The surface this nanobody covers combines an exposed strand edge with a helical face, where leucines lie among charged side chains. It belongs to a Campylobacterales protein, the cytotoxic translational repressor of a toxin-antitoxin stability system. All structures and binding effects described here are predictions, and none has been measured.

Target sequence: MYSIETLEEVEDDLLLLPKEVLVEALAYFDKYKTNPFQYSQPLENKGGRDLRGCRKTYIANATYRIILQVEKGVAKIVSIICVGERNNMDAYNTAHARLNLQK

Starting nanobody: QVQLVESGGGVVQPGRSLRLSCAASGSTFRILLGGWYRQAPGKQRELVASIISRDGSTNYADSVKGRFTISRDNSKNTMYLQMNSLKPEDTAVYYCYAWILIKLGGGRLLFNIYWGQGTQVTVSS

A model of the two together, with the target as the first chain:
């Protein structure tokens, strides 16, 4: 069973969501505890953004995305990187920036 | 650790009221969102009401709108569900829940859902 962690910035991401979108995102966080791979799809490098090892889940009729990483070793961790609108400069750009700042 | 402890259930006649309480206790934590689900015999668990801690925004199932009110007392880390005009269809085990954040350090938070033990509400003549 996976523990769910988030970057601190994700609290604000969640609080900016419409209520019904927030509820759906949290339901997916709960599902990730048992099988994050069943409920997410891998990301690919596109446009020079290095998002290797990240996965995504579309929510709210594919208008929002959850970006996550999964650690499968001895410590099973799902790390939520960002949650945001699906639009072209949205969650992907945010995830890339947050991951680069962590180095 | 965080625990949610429920109280306030019981048996009442139709048209009467009950108030459920859900008290959170434990080490330092923040509640992001909490509320109640209910489960009637032979049915799946359904959302009844939820409240977002920071701004107090609420959401209700259509079947309880206008009759149930969710609220919270931040000083006691307690949520309340005021259930008015109870109907036999409201008979269920009511479970409180909360999504809770715990600071881990290093810019990371542990984030998990916690559940109360459940409390029976029976509305019967």
């Amino acid at each position: 069973m996976y523990s769910i962690e988030t970057l601190e910035e994700v609290e604000d991401d969640l609080l900016l969501l419409p209520k019904e979108v927030l509820v759906e995102a949290l339901a997916y966080f709960d599902k990730y505890k048992t099988n994050p791979f069943q409920y997410s799809q891998p990301l690919e490098n596109k446009g020079g953004r290095d998002l290797r090892g990240c996965r995504k889940t579309y929510i709210a009729n594919a208008t929002y995305r959850i970006i996550l990483q999964v650690e499968k070793g001895v410590a099973k961790i799902v790390s939520i990187i960002c949650v945001g609108e699906r639009n072209n400069m949205d969650a992907y750009n945010t995830a890339h920036a947050r991951l680069n700042l962590q180095k | 650790q965080v625990q949610l402890v429920e109280s306030g259930g019981g048996v009442v006649q139709p048209g009467r009221s009950l108030r459920l309480s859900c008290a959170a206790s434990g080490s330092t934590f923040r509640i992001l969102l909490g509320g109640w689900y209910r489960q009637a015999p032979g049915k799946q668990r359904e959302l009844v009401a939820s409240i977002i801690s920071r701004d107090g925004s609420t959401n209700y199932a259509d079947s309880v709108k206008g009759r149930f009110t969710i609220s919270r007392d931040n000083s006691k880390n307690t949520m309340y569900l005021q259930m008015n005009s109870l109907k036999p269809e409201d008979t269920a085990v009511y479970y409180c829940y909360a999504w809770i954040l715990i600071k881990l350090g290093g810019g990371r938070l542990l984030f998990n859902i916690y559940w109360g033990q459940g409390t029976q509400v029976t509305v019967s003549s």

Numbering is sequential along each chain, with no antibody scheme, and residues belong to the binder unless marked as the target's. At the start, G107, L109 and F111 of CDR3 pair their backbones with target E8, T6 and I4, while CDR1 and CDR2 rest on the helices. Each variant is made from the incumbent, the best design so far, and compared with it.

I52Y+I113E is inferior to the starting design by the score. In CDR2, Y52 keeps the isoleucine's contacts with target K19 and L22 and adds hydrogen bonds to the target backbone. In CDR3, however, E113 puts an acid beside target D30, which I113 only grazed. Repulsion may outweigh the new bonds, though neither change is tested alone.

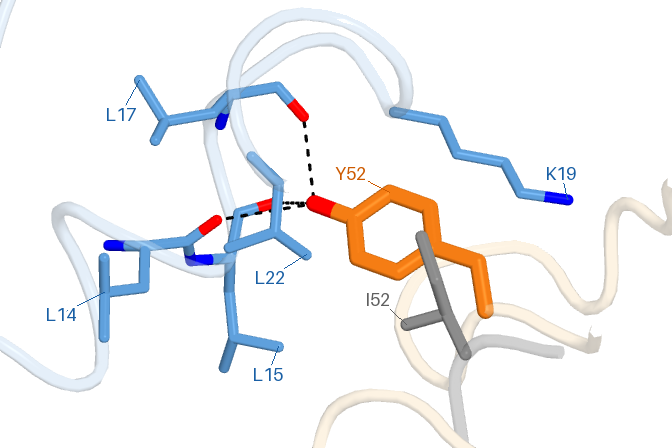
I52Y beside target L14, L15, L17, K19 and L22, with the old side chain gray, the new one orange and target residues blue. Only one of the repeated predictions is pictured each time, with dashes for its possible hydrogen bonds; a bond that most other predictions lack is treated as absent in the text.

L33Y+W99Y is expected to help and becomes the incumbent. In CDR1, Y33 reaches target V23 as well as L26. In CDR3, the smaller Y99 keeps target L26 but gives up F29 and D30. Nearby, R54 gains hydrogen bonds to the target backbone and L32 leaves target L14 and L15. The tyrosines may fit the helix better as a pair.

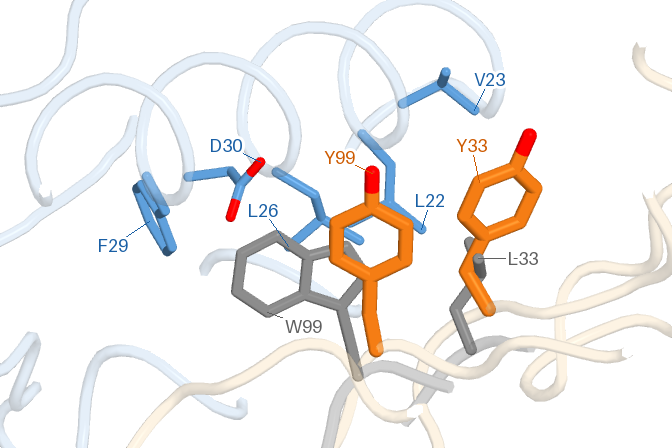
L33Y+W99Y with target L22, V23, L26, F29 and D30.

L101E+F111L is far inferior by the score. L101 in CDR3 lay against target E11, so a glutamate there brings like charges together. L111 keeps the backbone pairing but loses the ring's packing with target I4 and L26, touching T6 and F29. Either could contribute.

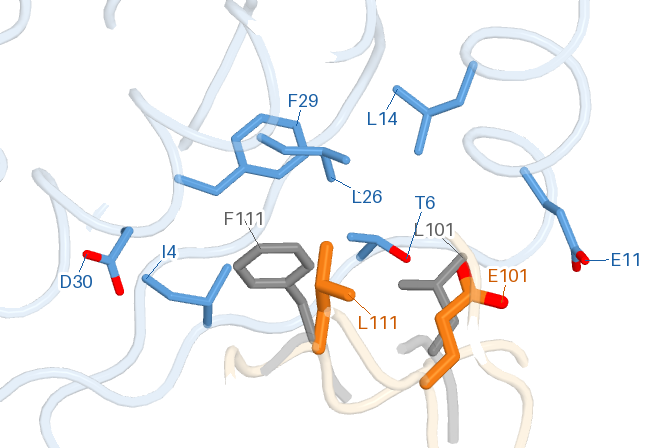
L101E+F111L with target I4, T6, E11, L26 and F29.

L109N+F111L comes out level with the incumbent and is not kept. N109 adds a hydrogen bond to target T6, and here L111 retains all the phenylalanine's partners. Leucine therefore seems tolerable at 111, which points to L101E as the main liability in the previous variant.

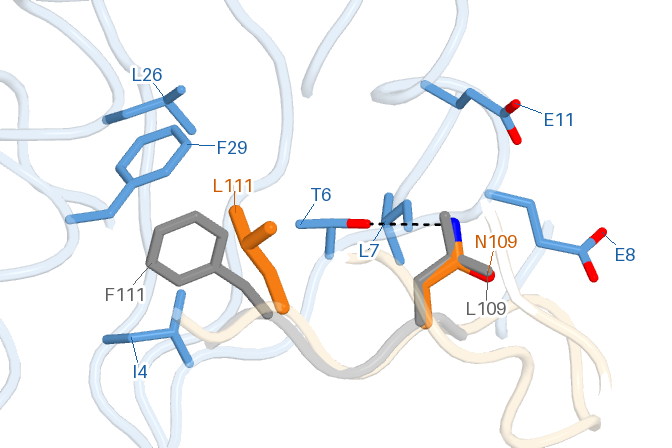
L109N+F111L with target I4, T6, E8, L26 and F29.

K103Y+I113V is expected to make little difference, so the incumbent stays. In CDR3, K103 only brushed target E8, whereas Y103 hydrogen-bonds to target E11, with no evident benefit. V113, like the isoleucine, sits at the fringe of the interface.

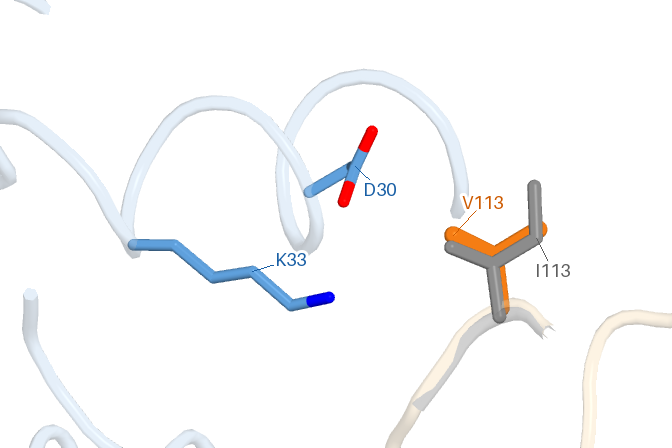
I113V near target D30 and K33.

R30Y+L109K also ties by the score and is set aside. Y30 in CDR1 gives up the arginine's salt bridge to target E11 and lies against E11 and L15. K109 leaves target E8 to form its own bridge to E11, so one positive charge may be standing in for another.

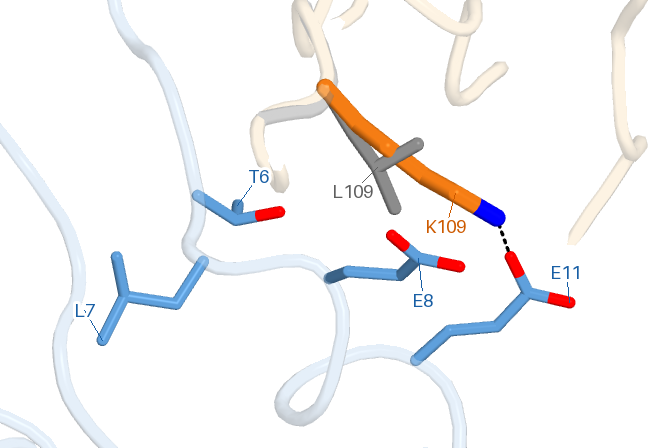
L109K with target T6, L7, E8 and E11.

I52T+L101W is expected to hurt. T52 still touches target K19, and W101 adds contact with target L14 and a hydrogen bond to T6, while Y33 loses target V23. The bulky indole may unsettle neighbouring packing, but the smaller, more polar threonine could also be responsible.

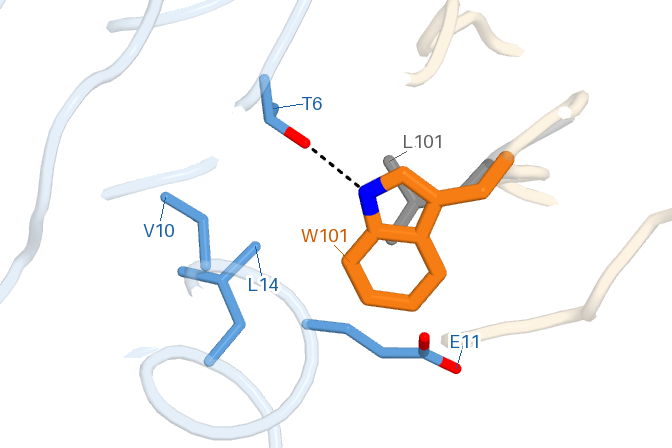
L101W among target T6, V10, E11 and L14.

With F111W+N112G, the design is inferior by the score. W111 keeps the phenylalanine's contacts and extends to target D30 and K33, while glycine removes the hydrogen bond from N112 to target K33. That loss, a looser CDR3 or an oversized ring could each explain the result.

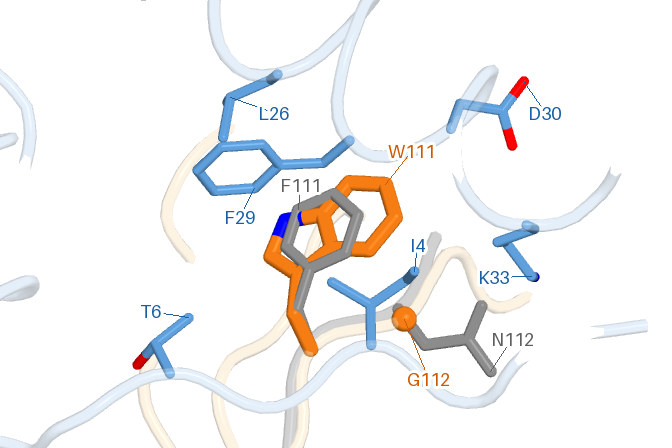
F111W+N112G with target I4, L26, F29, D30 and K33.

Y33F+L101Y is expected to hurt badly. F33 covers target V23 and L26 as the tyrosine did, and Y101 touches target T6 in addition to E11. These contacts do not explain so large a drop, although it fits a pattern of poor results when L101 is replaced.

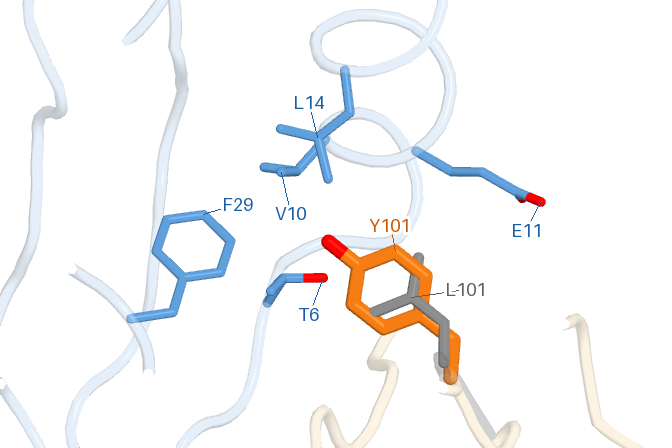
L101Y among target T6, V10, E11, L14 and F29.

By the score, L101D+N112T is far inferior. Aspartate replaces the leucine's packing against target E11 with a nearby negative charge, and T112 loses the hydrogen bond to target K33. Both acids at 101 accompany large losses, which suggests repulsion.

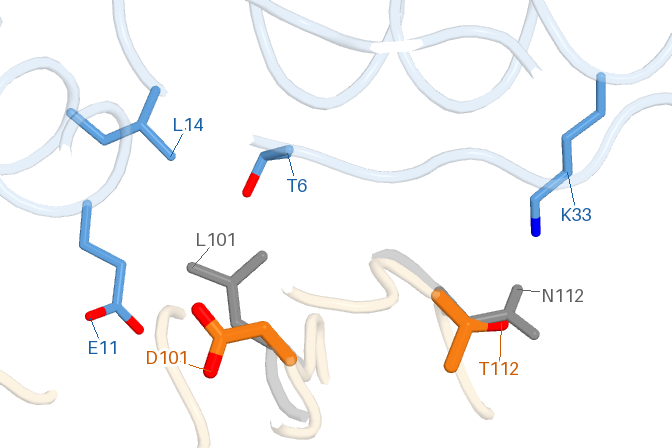
L101D+N112T with target T6, E11, L14 and K33.

G106R+R108S is expected neither to help nor to hurt, and is not adopted. Position 106 of CDR3 finds no lasting partner as either residue, and serine gives up the salt bridge from R108 to target E5. That bridge appears dispensable, unless the new arginine compensates by preserving the loop's charge.

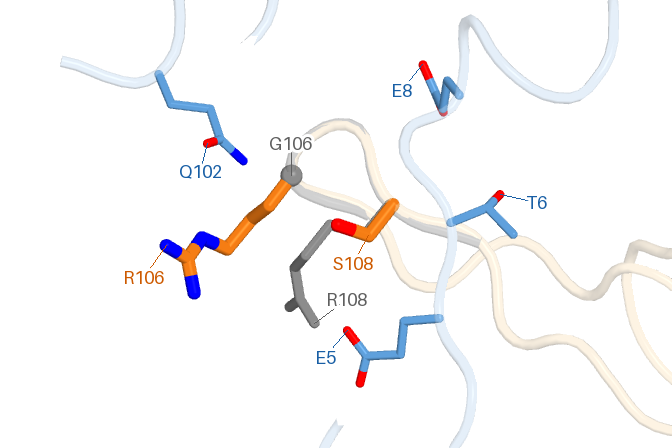
G106R+R108S near target E5, T6, E8 and Q102.

G107Y+N112T proves inferior by the score. Y107 keeps the glycine's backbone bond to target E8 and adds packing there, but T112 again loses the hydrogen bond to target K33. The cost may lie in that bond or in taking a flexible glycine out of the loop.

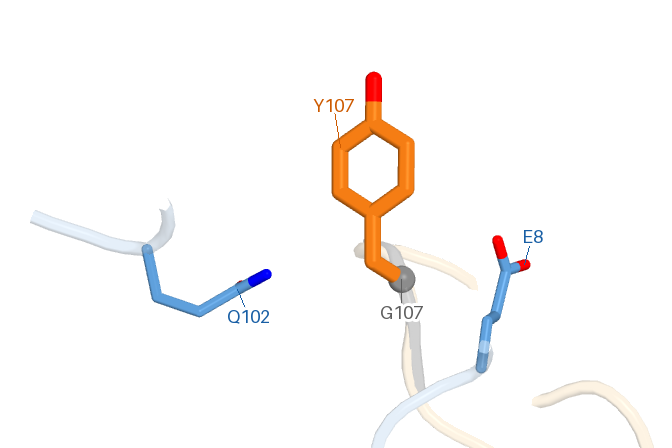
G107Y beside target E8 and Q102.

R54A+I113V leaves the score about the same, and the incumbent stands. Alanine removes the CDR2 arginine's hydrogen bonds to the backbone of target L15 and L17 and most of its contact with L15. V113 remains peripheral. Well connected as it looks, R54 seems to contribute little.

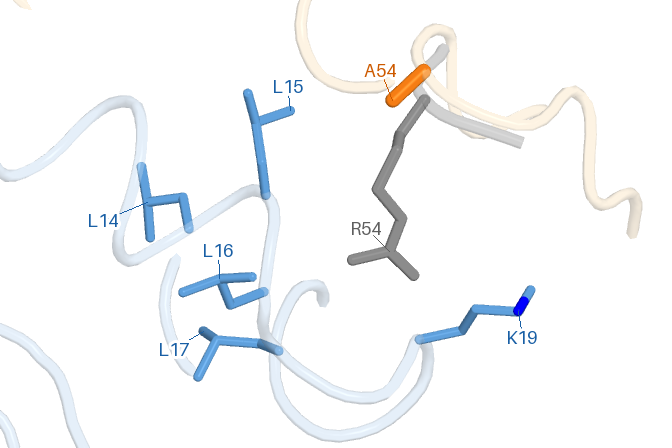
R54A with target L14, L15, L16, L17 and K19.

L109N+F111Y is superior by the score and is carried forward. Y111 keeps the ring against target I4, L26 and F29 and adds hydrogen bonds to target D30 and the backbone of L26. N109 trades packing on target E8 for another bond to T6. Since L109N gave only a tie when paired with F111L, the tyrosine is the likely source of the gain, its hydroxyl suiting the polar rim of a hydrophobic patch.

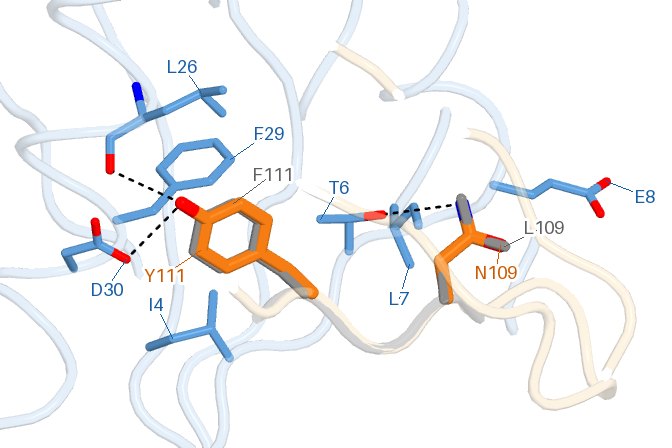
L109N+F111Y with target I4, T6, L26, F29 and D30.

L32E+L104R is expected to hurt greatly. L32 in CDR1 sat against target L14 and L26, which E32 hardly reaches, and R104 in CDR3 loses the leucine's contact with target E5. L101 also comes away from target E11. A charge facing the leucine patch is a plausible cause, but the two changes are not separated.

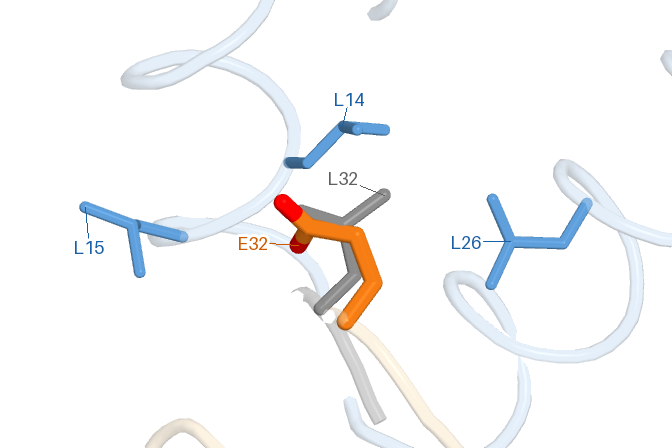
L32E facing target L14, L15 and L26.

N109L+N112D scores on a par with the incumbent, which remains. L109 gives up the extra bond to target T6 and regains contact with E8. D112 turns the hydrogen bond with target K33 into a salt bridge, suggesting that either partner suits this lysine.

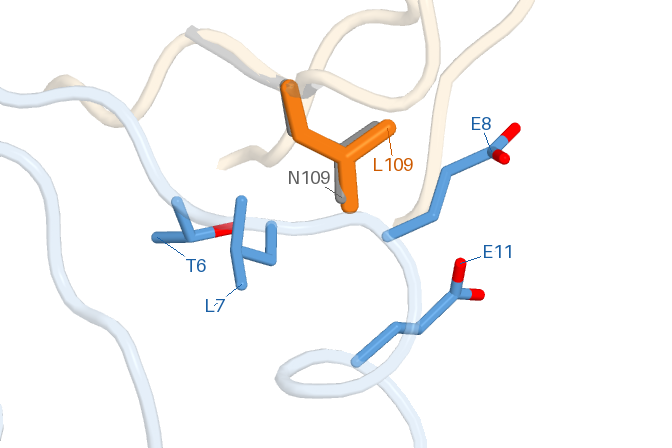
N109L beside target T6, L7, E8 and E11.

For R30T+N109L, little effect is expected, and it is not kept. T30 replaces the salt bridge to target E11 with a hydrogen bond and also touches L15, while L109 again lies against target E8. A positive charge at 30 thus appears unnecessary.

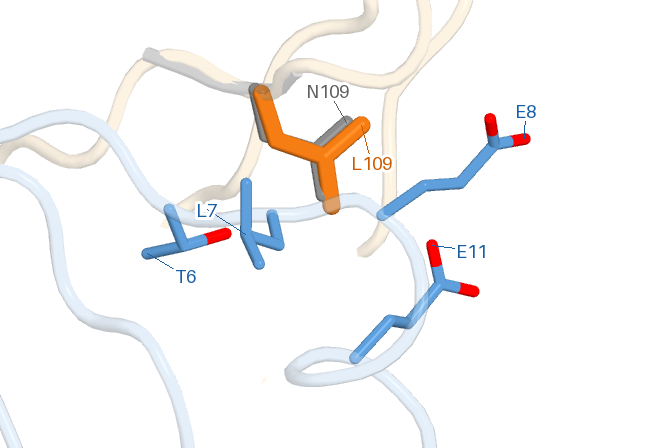
N109L with target T6, L7, E8 and E11.

The best design overall carries L33Y+W99Y+L109N+F111Y. It is superior to the start by the score, and its interface is predicted with confidence.

Final nanobody: QVQLVESGGGVVQPGRSLRLSCAASGSTFRILYGGWYRQAPGKQRELVASIISRDGSTNYADSVKGRFTISRDNSKNTMYLQMNSLKPEDTAVYYCYAYILIKLGGGRNLYNIYWGQGTQVTVSS

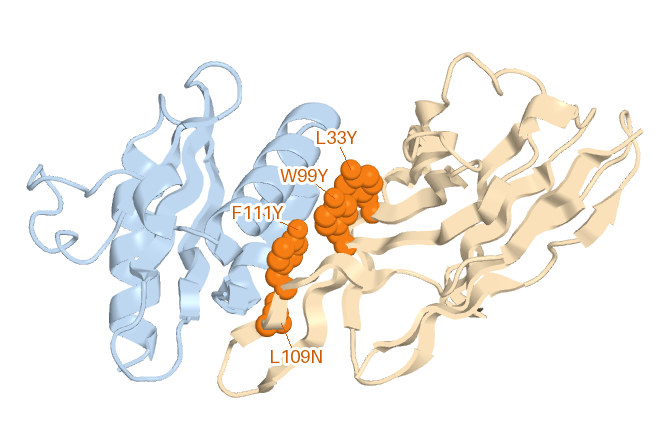
The final complex, with the target pale blue, the binder pale orange and side chains that differ from the start as orange spheres.

Against this target, the predictions favor a CDR3 that pairs its backbone with the strand edge through positions 107, 109 and 111. Tyrosine is preferred at 111, where it covers target I4, L26 and F29 and bonds to D30. On the helical face, they favor tyrosines at 33 and 99 together, along with the original leucines at 32 and 101. Position 112 does best with a side chain that engages target K33, either asparagine or aspartate. The side chains at 30, 54, 103, 106, 108 and 109 appear more forgiving.

The predictions argue against acids at 101 and 113, next to target E11 and D30, and at 32, facing the target's leucines. Large aromatics at 101 also fare poorly despite adding contacts. Each of these cautions is inferred from paired changes, and the best supported is to keep L101, since every variant that replaces it is inferior.